# Antibody mutations against a Bacillales serine hydroxymethyltransferase

A tryptophan on one of the target's helices offers a broad, greasy ring within a site that also holds several acidic side chains. The target is serine hydroxymethyltransferase from Bacillales, possibly a single domain of it, and the binder is an antibody Fv. All structures and binding effects here are computed, not measured.

Target: MSSPLRYQFIHDERLGIRLPVLHLEWEDYSTVERADMLLEWEEIRASIPDQIHRVEKVIVEKTNQMSEEENFVRSCELNSEIHELASVINDLNIWFRVQQDHDTKIHQ

Starting design: VH: QVQLVQSGAEVKKPGSSVKVSCKASGYTFTLSVISWVRQAPGQGLEWIGGIIPILDTTNYNAKFQGRVTITVDKSTTTAYMELSSLRSEDTAVYFCARGGLFGLRSGMSVWGQGTTVTVSS VL: DIQMTQSPSSLSASVGDRVTITCKASQSISNFLAWYQQKPGKAPKFLIYAGVRWNSGVPDRFSGSGSGTDFTLTISSLQPEDFATYFCQQNYGRTPTFGQGTKLEIK

In silico complex, binder last:
Amino acid sequence: MSSPLRYQFIHDERLGIRLPVLHLEWEDYSTVERADMLLEWEEIRASIPDQIHRVEKVIVEKTNQMSEEENFVRSCELNSEIHELASVINDLNIWFRVQQDHDTKIHQ
Amino acid sequence: QVQLVQSGAEVKKPGSSVKVSCKASGYTFTLSVISWVRQAPGQGLEWIGGIIPILDTTNYNAKFQGRVTITVDKSTTTAYMELSSLRSEDTAVYFCARGGLFGLRSGMSVWGQGTTVTVSS
Amino acid sequence: DIQMTQSPSSLSASVGDRVTITCKASQSISNFLAWYQQKPGKAPKFLIYAGVRWNSGVPDRFSGSGSGTDFTLTISSLQPEDFATYFCQQNYGRTPTFGQGTKLEIK
Repeated sequence: MSSPLRYQFIHDERLGIRLPVLHLEWEDYSTVERADMLLEWEEIRASIPDQIHRVEKVIVEKTNQMSEEENFVRSCELNSEIHELASVINDLNIWFRVQQDHDTKIHQ
Repeated sequence: QVQLVQSGAEVKKPGSSVKVSCKASGYTFTLSVISWVRQAPGQGLEWIGGIIPILDTTNYNAKFQGRVTITVDKSTTTAYMELSSLRSEDTAVYFCARGGLFGLRSGMSVWGQGTTVTVSS
Repeated sequence: DIQMTQSPSSLSASVGDRVTITCKASQSISNFLAWYQQKPGKAPKFLIYAGVRWNSGVPDRFSGSGSGTDFTLTISSLQPEDFATYFCQQNYGRTPTFGQGTKLEIK
């Protein structure tokens, strides 16, 4: 009926972007397949700065909620959520930088 | 062909350190994460840590934080894992594995043959 | 850390049987789950990620399903070469973790 998927882009709920999922070694893709994946990834990577801004806004909102929160348990939960969101920003920056650094080697 | 070849078996005394090498070939070394996983005799798999070679960015399992150092030598396309303050419970087979392209979420697609480390007095 | 619990711990089956191994995560990992096969004295062999077979020599009798917390590896018609230990592994959190393994023995 259908051919097995050779790759796909899957939404990552934690990061809020689509990420590629490869089903072969990179070296087993054709030049055309590699170019198509890189093009789609570049479109997603271009959205990373906006996604970081969106996460930063959520951090600000939760920080304001925490400053008004009187319940100790809920304040601790908000603090944990803020720390998780900060780690999301760190991971988004890593993804943004890695693709940029590898670009010339991949196209060779 | 993508290949990871590890250094040979080691016998160590408690309190010493071991450094295992993992030579990569058949691909551009900086494209993928290199992960380290161990397996104690008769037991399951335990992730130790990994490195993104182009960034020298490491991530360690908290269990090993402070005792493990993962490094790469890009000129020889070799990754290293050094575990210090060895104890008898560190006796295991240590594997390196090719992780995700660019650090992407993926399984560990290519594994080294394993390096047996035995810690005994 | 996200804990991965496999069941059963061991399993005996005959050639031709349909075999099911389950893996449960302590929290949602979406579909970011890998399956590995390991034979004695060998490194693990990558089988499936995110429900899709790894194309390098994984027979089509292997399939993965599930999302969220509950995942299943199915071998539709067991072959003699499928005698091995199987591990699941989540790659959603910052620390990848493995299930404890399921040993598959042929009767």

That tryptophan is target Trp95. Binder residues are marked HC (heavy chain) or LC (light chain) and numbered sequentially along each chain. The starting design is the first running best.

## Serine in place of HC Arg98, glycine in place of HC Leu104

Q: HC Arg98 forms salt bridges with target Glu25 and Glu27, and HC Leu104 rests against target Pro20 and Trp95. Claim: this mutant and the running best bind about equally. True or false?

A: False; it is predicted to bind far worse. No reliable pose emerges. Losing charge pairing, hydrophobic bulk or both may be responsible.

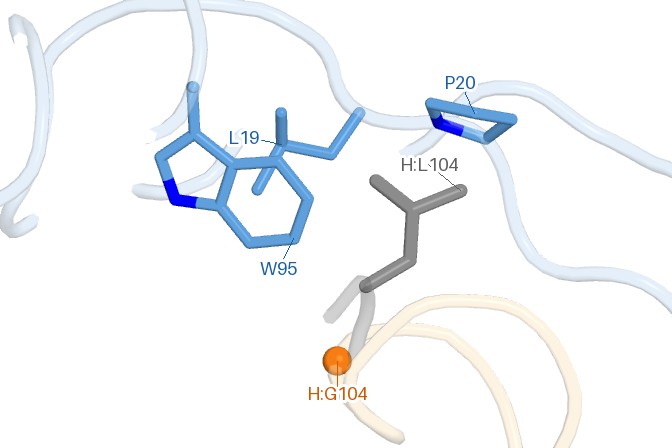
Glycine in place of HC Leu104, overlaid on the earlier pose, with the old residue gray, the new orange, and target Leu19, Pro20 and Trp95 blue. The close-ups each come from a single predicted structure, whose polar contacts are dashed; only those that persist from model to model count as bonds in the text.

## Aspartate in place of LC Asn55

Q: LC Asn55 lies against target Leu24. Could aspartate give a tighter hold?

A: No, the predicted hold is looser. The binder's placement is uncertain, but a negative charge may be unwelcome near target Glu25.

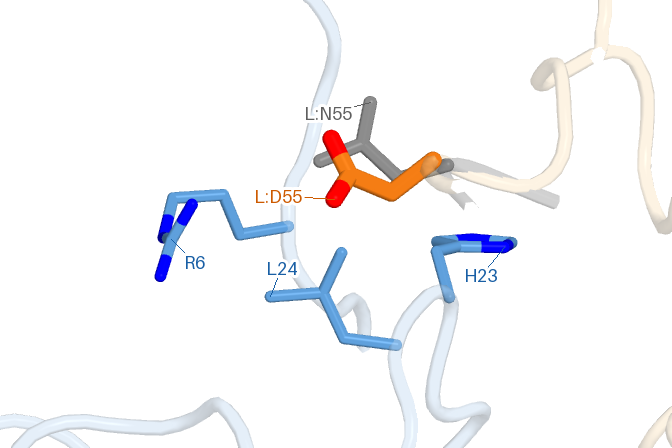
Aspartate in place of LC Asn55, with target Arg6, His23 and Leu24.

## Methionine in place of LC Phe32

Q: LC Phe32 grazes target Ile10, His11 and Asp12. What is methionine's net effect on binding?

A: A predicted net loss. There is no dependable pose, though a flexible chain may fit here less well than a flat phenyl ring.

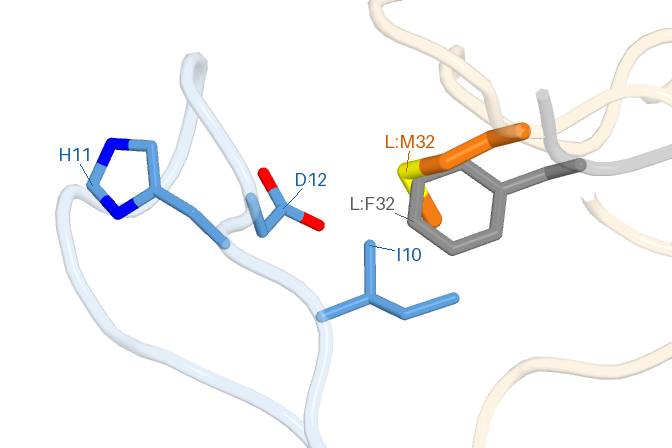
Methionine in place of LC Phe32, with target Ile10, His11 and Asp12.

## Tryptophan in place of HC Phe102

Q: HC Phe102 contacts target Val98, His102 and Ile106. Would you expect tryptophan to destabilise the complex?

A: No, the modelled complex is stabilised. The larger ring settles against target Ile94 and Trp95 instead, perhaps burying more nonpolar surface. This mutant becomes the running best.

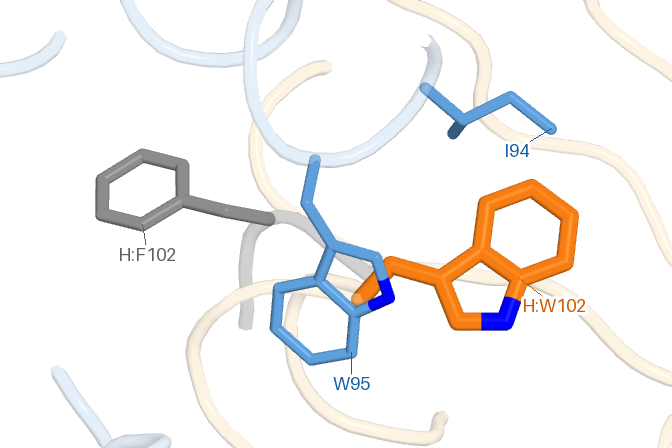
Tryptophan in place of HC Phe102, with target Ile94 and Trp95 and the old binder overlaid on the new pose.

## Valine in place of HC Leu31, asparagine in place of LC Ser30

Q: HC Leu31 touches target Ile106, while LC Ser30 brushes target His11. Explain briefly how these mutations change binding.

A: They boost predicted binding, and both are kept. HC Val31 makes no lasting contact, but LC Asn30 hydrogen-bonds to the backbone of target His11 and Glu13 and leans on the latter. The amide's longer reach plausibly helps, although neither mutation is tested alone.

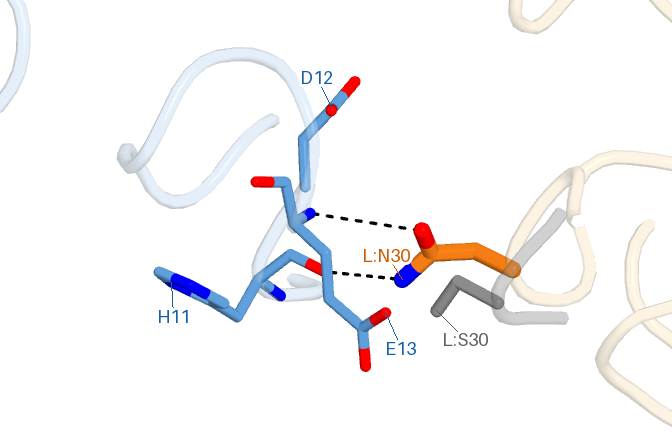
Asparagine in place of LC Ser30, with target His11, Asp12 and Glu13.

## Leucine in place of HC Val110, histidine in place of LC Phe32

Q: HC Val110 just reaches target Glu25, and LC Phe32 now sits against target Ile10 and Asp12. Claim: this mutant binds about as well as the running best. True or false?

A: False; its computed binding is far worse, with no trustworthy pose. A polar ring may suit target Ile10 poorly, or leucine may crowd its neighbours.

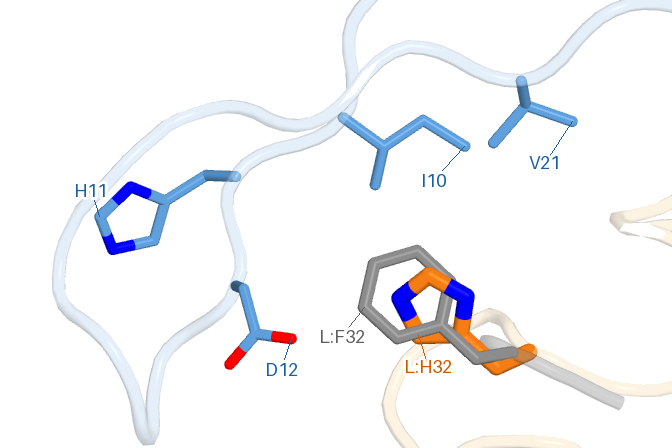
Histidine in place of LC Phe32, with target Ile10, His11, Asp12 and Val21.

## Serine in place of HC Gly100, phenylalanine in place of HC Trp102

Q: HC Gly100 has no consistent partner, and HC Trp102 now touches target Trp95 and Val98. Could these mutations tighten the hold?

A: Yes, a tighter hold is predicted, and both carry forward. HC Ser100 skims target Leu22 and Trp26. HC Phe102 finds new partners in target Pro20, Leu22, Trp26, Met37, Leu38 and Trp41. HC Leu101 shifts from target Trp26 to Val98, and HC Leu104 meets target Trp95. Since phenylalanine loses to tryptophan in the earlier comparison, serine may be reshaping the loop so that the ring reaches this hydrophobic pocket.

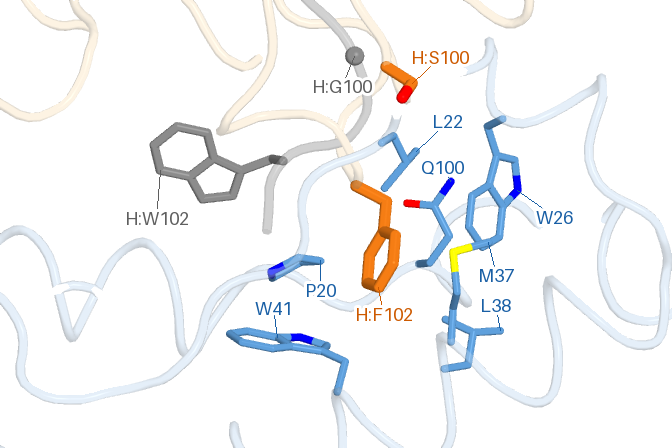
Serine in place of HC Gly100 and phenylalanine in place of HC Trp102, with target Pro20, Leu22, Trp26, Met37, Leu38 and Trp41.

## Proline in place of HC Arg105

Q: HC Arg105 forms a salt bridge with target Asp12 and lies along target Val21 and Trp95. What is proline's net effect?

A: A large net loss in predicted binding. No convincing pose results, but proline cannot form the salt bridge and may distort the loop.

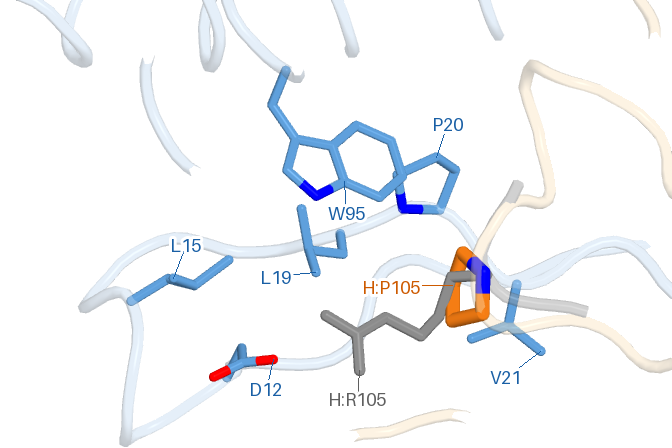
Proline in place of HC Arg105, with target Asp12, Val21 and Trp95.

## Isoleucine in place of HC Arg105, serine in place of LC Asn30

Q: HC Arg105 pairs with target Asp12, while LC Asn30 bonds to the target His11 backbone and touches target Glu13. Would you expect these mutations to destabilise the complex?

A: Yes, the modelled complex is greatly destabilised. HC Ile105 contacts target Leu19, Val21 and Trp95, and LC Ser30 only grazes target His11. Nonpolar contact apparently cannot make up for the two lost polar links.

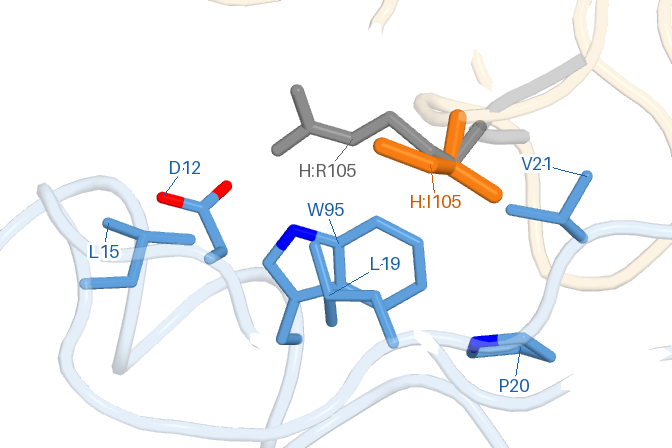
Isoleucine in place of HC Arg105, with target Asp12, Leu19, Val21 and Trp95.

## Methionine in place of HC Arg105, phenylalanine in place of LC Tyr49

Q: Both old residues touch target Val21, and HC Arg105 also engages target Asp12 and Trp95. How does binding change?

A: Predicted binding erodes. LC Phe49 keeps its contact, while HC Met105 meets target Leu19 and Trp95. The missing salt bridge is the likelier cause, though the lost tyrosine hydroxyl may contribute.

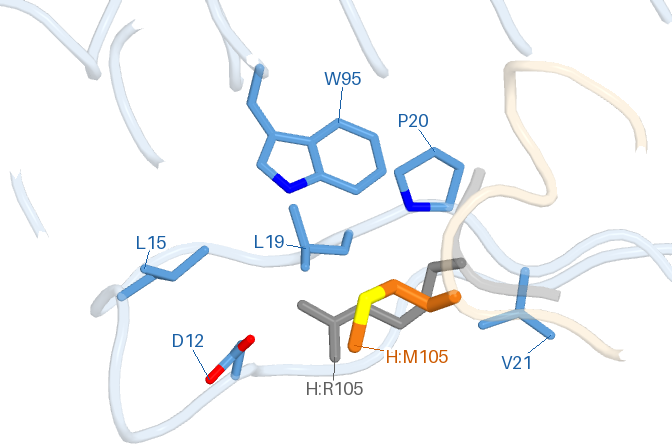
Methionine in place of HC Arg105, with target Asp12, Leu19 and Trp95.

## Proline in place of HC Leu55, tryptophan in place of LC Phe32

Q: HC Leu55 touches target Arg97 and hydrogen-bonds to it through its own backbone; LC Phe32 covers target Ile10 and Asp12. Claim: this mutant and the running best bind about equally. True or false?

A: False; it is expected to bind worse. LC Trp32 adds contact with target Val21 and a hydrogen bond to target Asp12. However, HC Pro55 and HC Thr57 no longer bond to target Arg97, nor LC Tyr92 to the target Arg14 backbone. These losses may outweigh the gains.

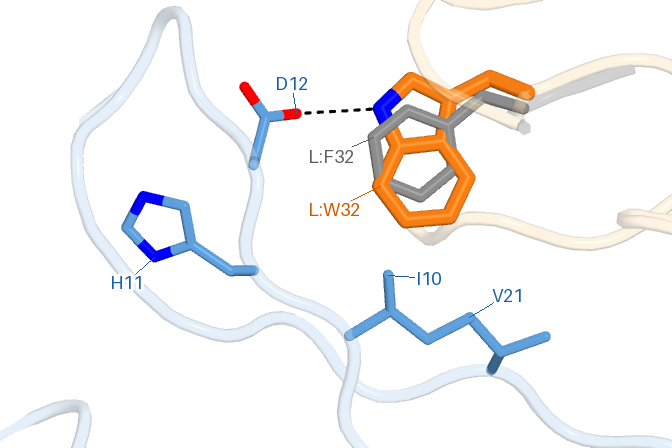
Tryptophan in place of LC Phe32, with target Ile10, Asp12 and Val21.

## Asparagine in place of both HC Thr57 and HC Phe102

Q: HC Thr57 touches target Ile94 and hydrogen-bonds to target Arg97; HC Phe102 fills the pocket around target Leu22. Could two asparagines give a tighter hold?

A: No, the predicted hold is far looser, and the pose is unresolved. A polar amide probably suits that pocket poorly, though either mutation could be costly.

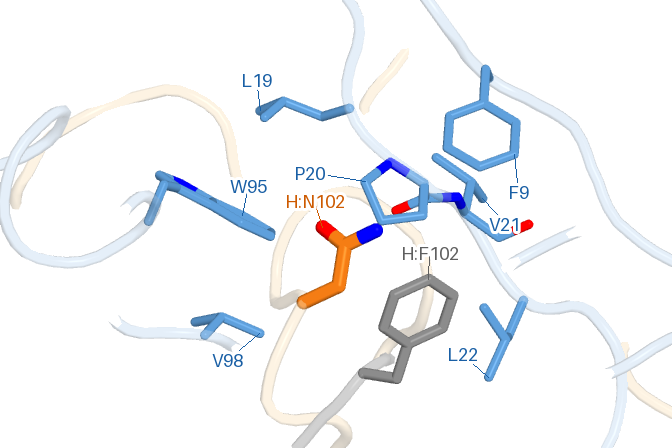
Asparagine in place of HC Phe102, overlaid on the earlier pose, with target Pro20, Leu22, Trp95 and Val98.

## Glutamine in place of HC Tyr27, tyrosine in place of HC Arg105

Q: HC Tyr27 leans on target Glu27, and HC Arg105 engages target Asp12, Val21 and Trp95. What is the net effect of replacing both?

A: A large net loss in computed binding. The mutant cannot be placed reliably. Tyrosine's lack of positive charge may matter, but glutamine's share is unknown.

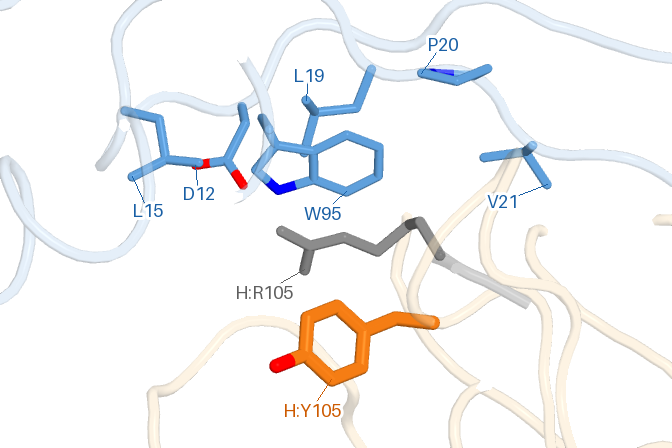
Tyrosine in place of HC Arg105, with target Asp12, Val21 and Trp95.

## Serine in place of LC Phe32

Q: LC Phe32 rests on target Ile10 and Asp12. Would you expect serine to destabilise the complex?

A: Yes, destabilisation is predicted. Serine holds no stable contact, LC Asn30 loses its bond to target His11, and HC Arg105 leaves target Val21. The ring seems to support its neighbours too.

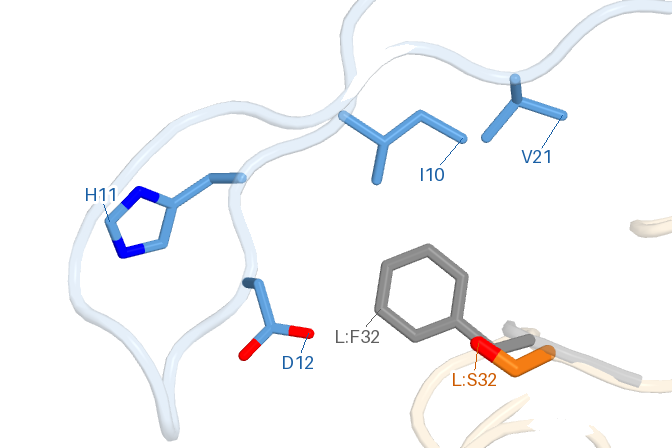
Serine in place of LC Phe32, with target Ile10, His11, Asp12 and Val21.

## Proline in place of LC Asn31

Q: LC Asn31 lightly touches target Ile10. Explain briefly how proline changes binding.

A: It boosts predicted binding and is kept. Proline sits snugly against target Ile10, where its nonpolar ring is probably a better match and may also stiffen the loop.

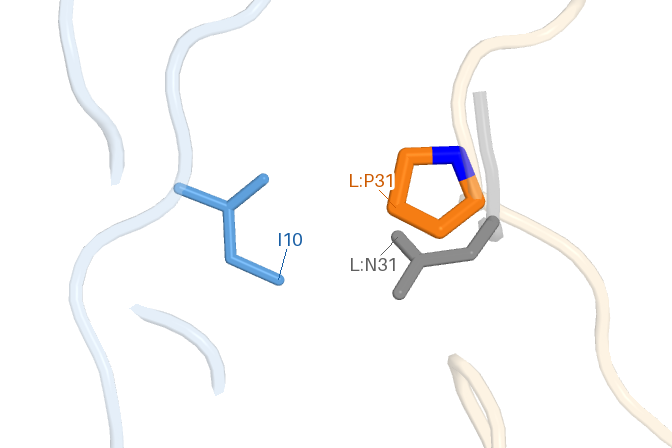
Proline in place of LC Asn31, with target Ile10.

## What the target wants from a binder

The overall best is this last mutant, predicted to bind far better than the start, with a confidently modelled interface. Its differences from the start are HC Val31, HC Ser100, LC Asn30 and LC Pro31.

Final design: VH: QVQLVQSGAEVKKPGSSVKVSCKASGYTFTVSVISWVRQAPGQGLEWIGGIIPILDTTNYNAKFQGRVTITVDKSTTTAYMELSSLRSEDTAVYFCARGSLFGLRSGMSVWGQGTTVTVSS VL: DIQMTQSPSSLSASVGDRVTITCKASQSINPFLAWYQQKPGKAPKFLIYAGVRWNSGVPDRFSGSGSGTDFTLTISSLQPEDFATYFCQQNYGRTPTFGQGTKLEIK

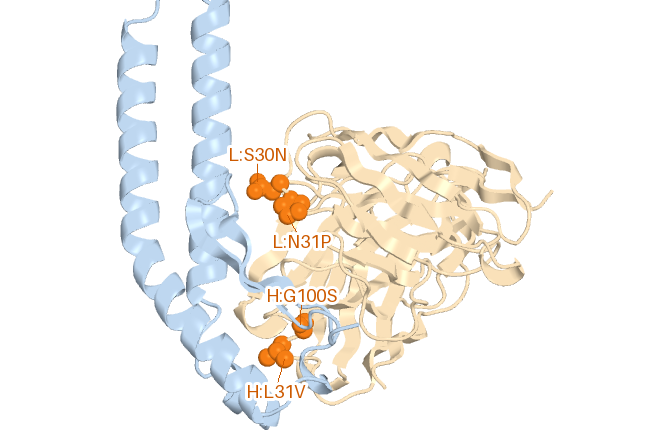
The final complex, target pale blue and binder pale orange, with side chains that differ from the start as orange spheres.

The predictions favor a hydrophobic third heavy-chain loop flanked by positive charges. HC Phe102, with serine at HC position 100, fills the pocket around target Leu22 and Trp26, while HC Leu104 covers target Trp95. HC Arg105 pairs with target Asp12, and HC Arg98 with target Glu25 and Glu27. Nearby, HC Leu55 and Thr57 hydrogen-bond to target Arg97.

Along target Ile10 to Glu13, they favor an amide at LC position 30 to reach the backbone, followed by proline and phenylalanine for nonpolar contact.

They weigh against an uncharged residue at HC position 105, aspartate at LC position 55, and replacing LC Phe32. On the evidence of paired mutations only, they also discourage making HC Phe102 polar, putting proline at HC position 55, or trimming HC Arg98 and Leu104.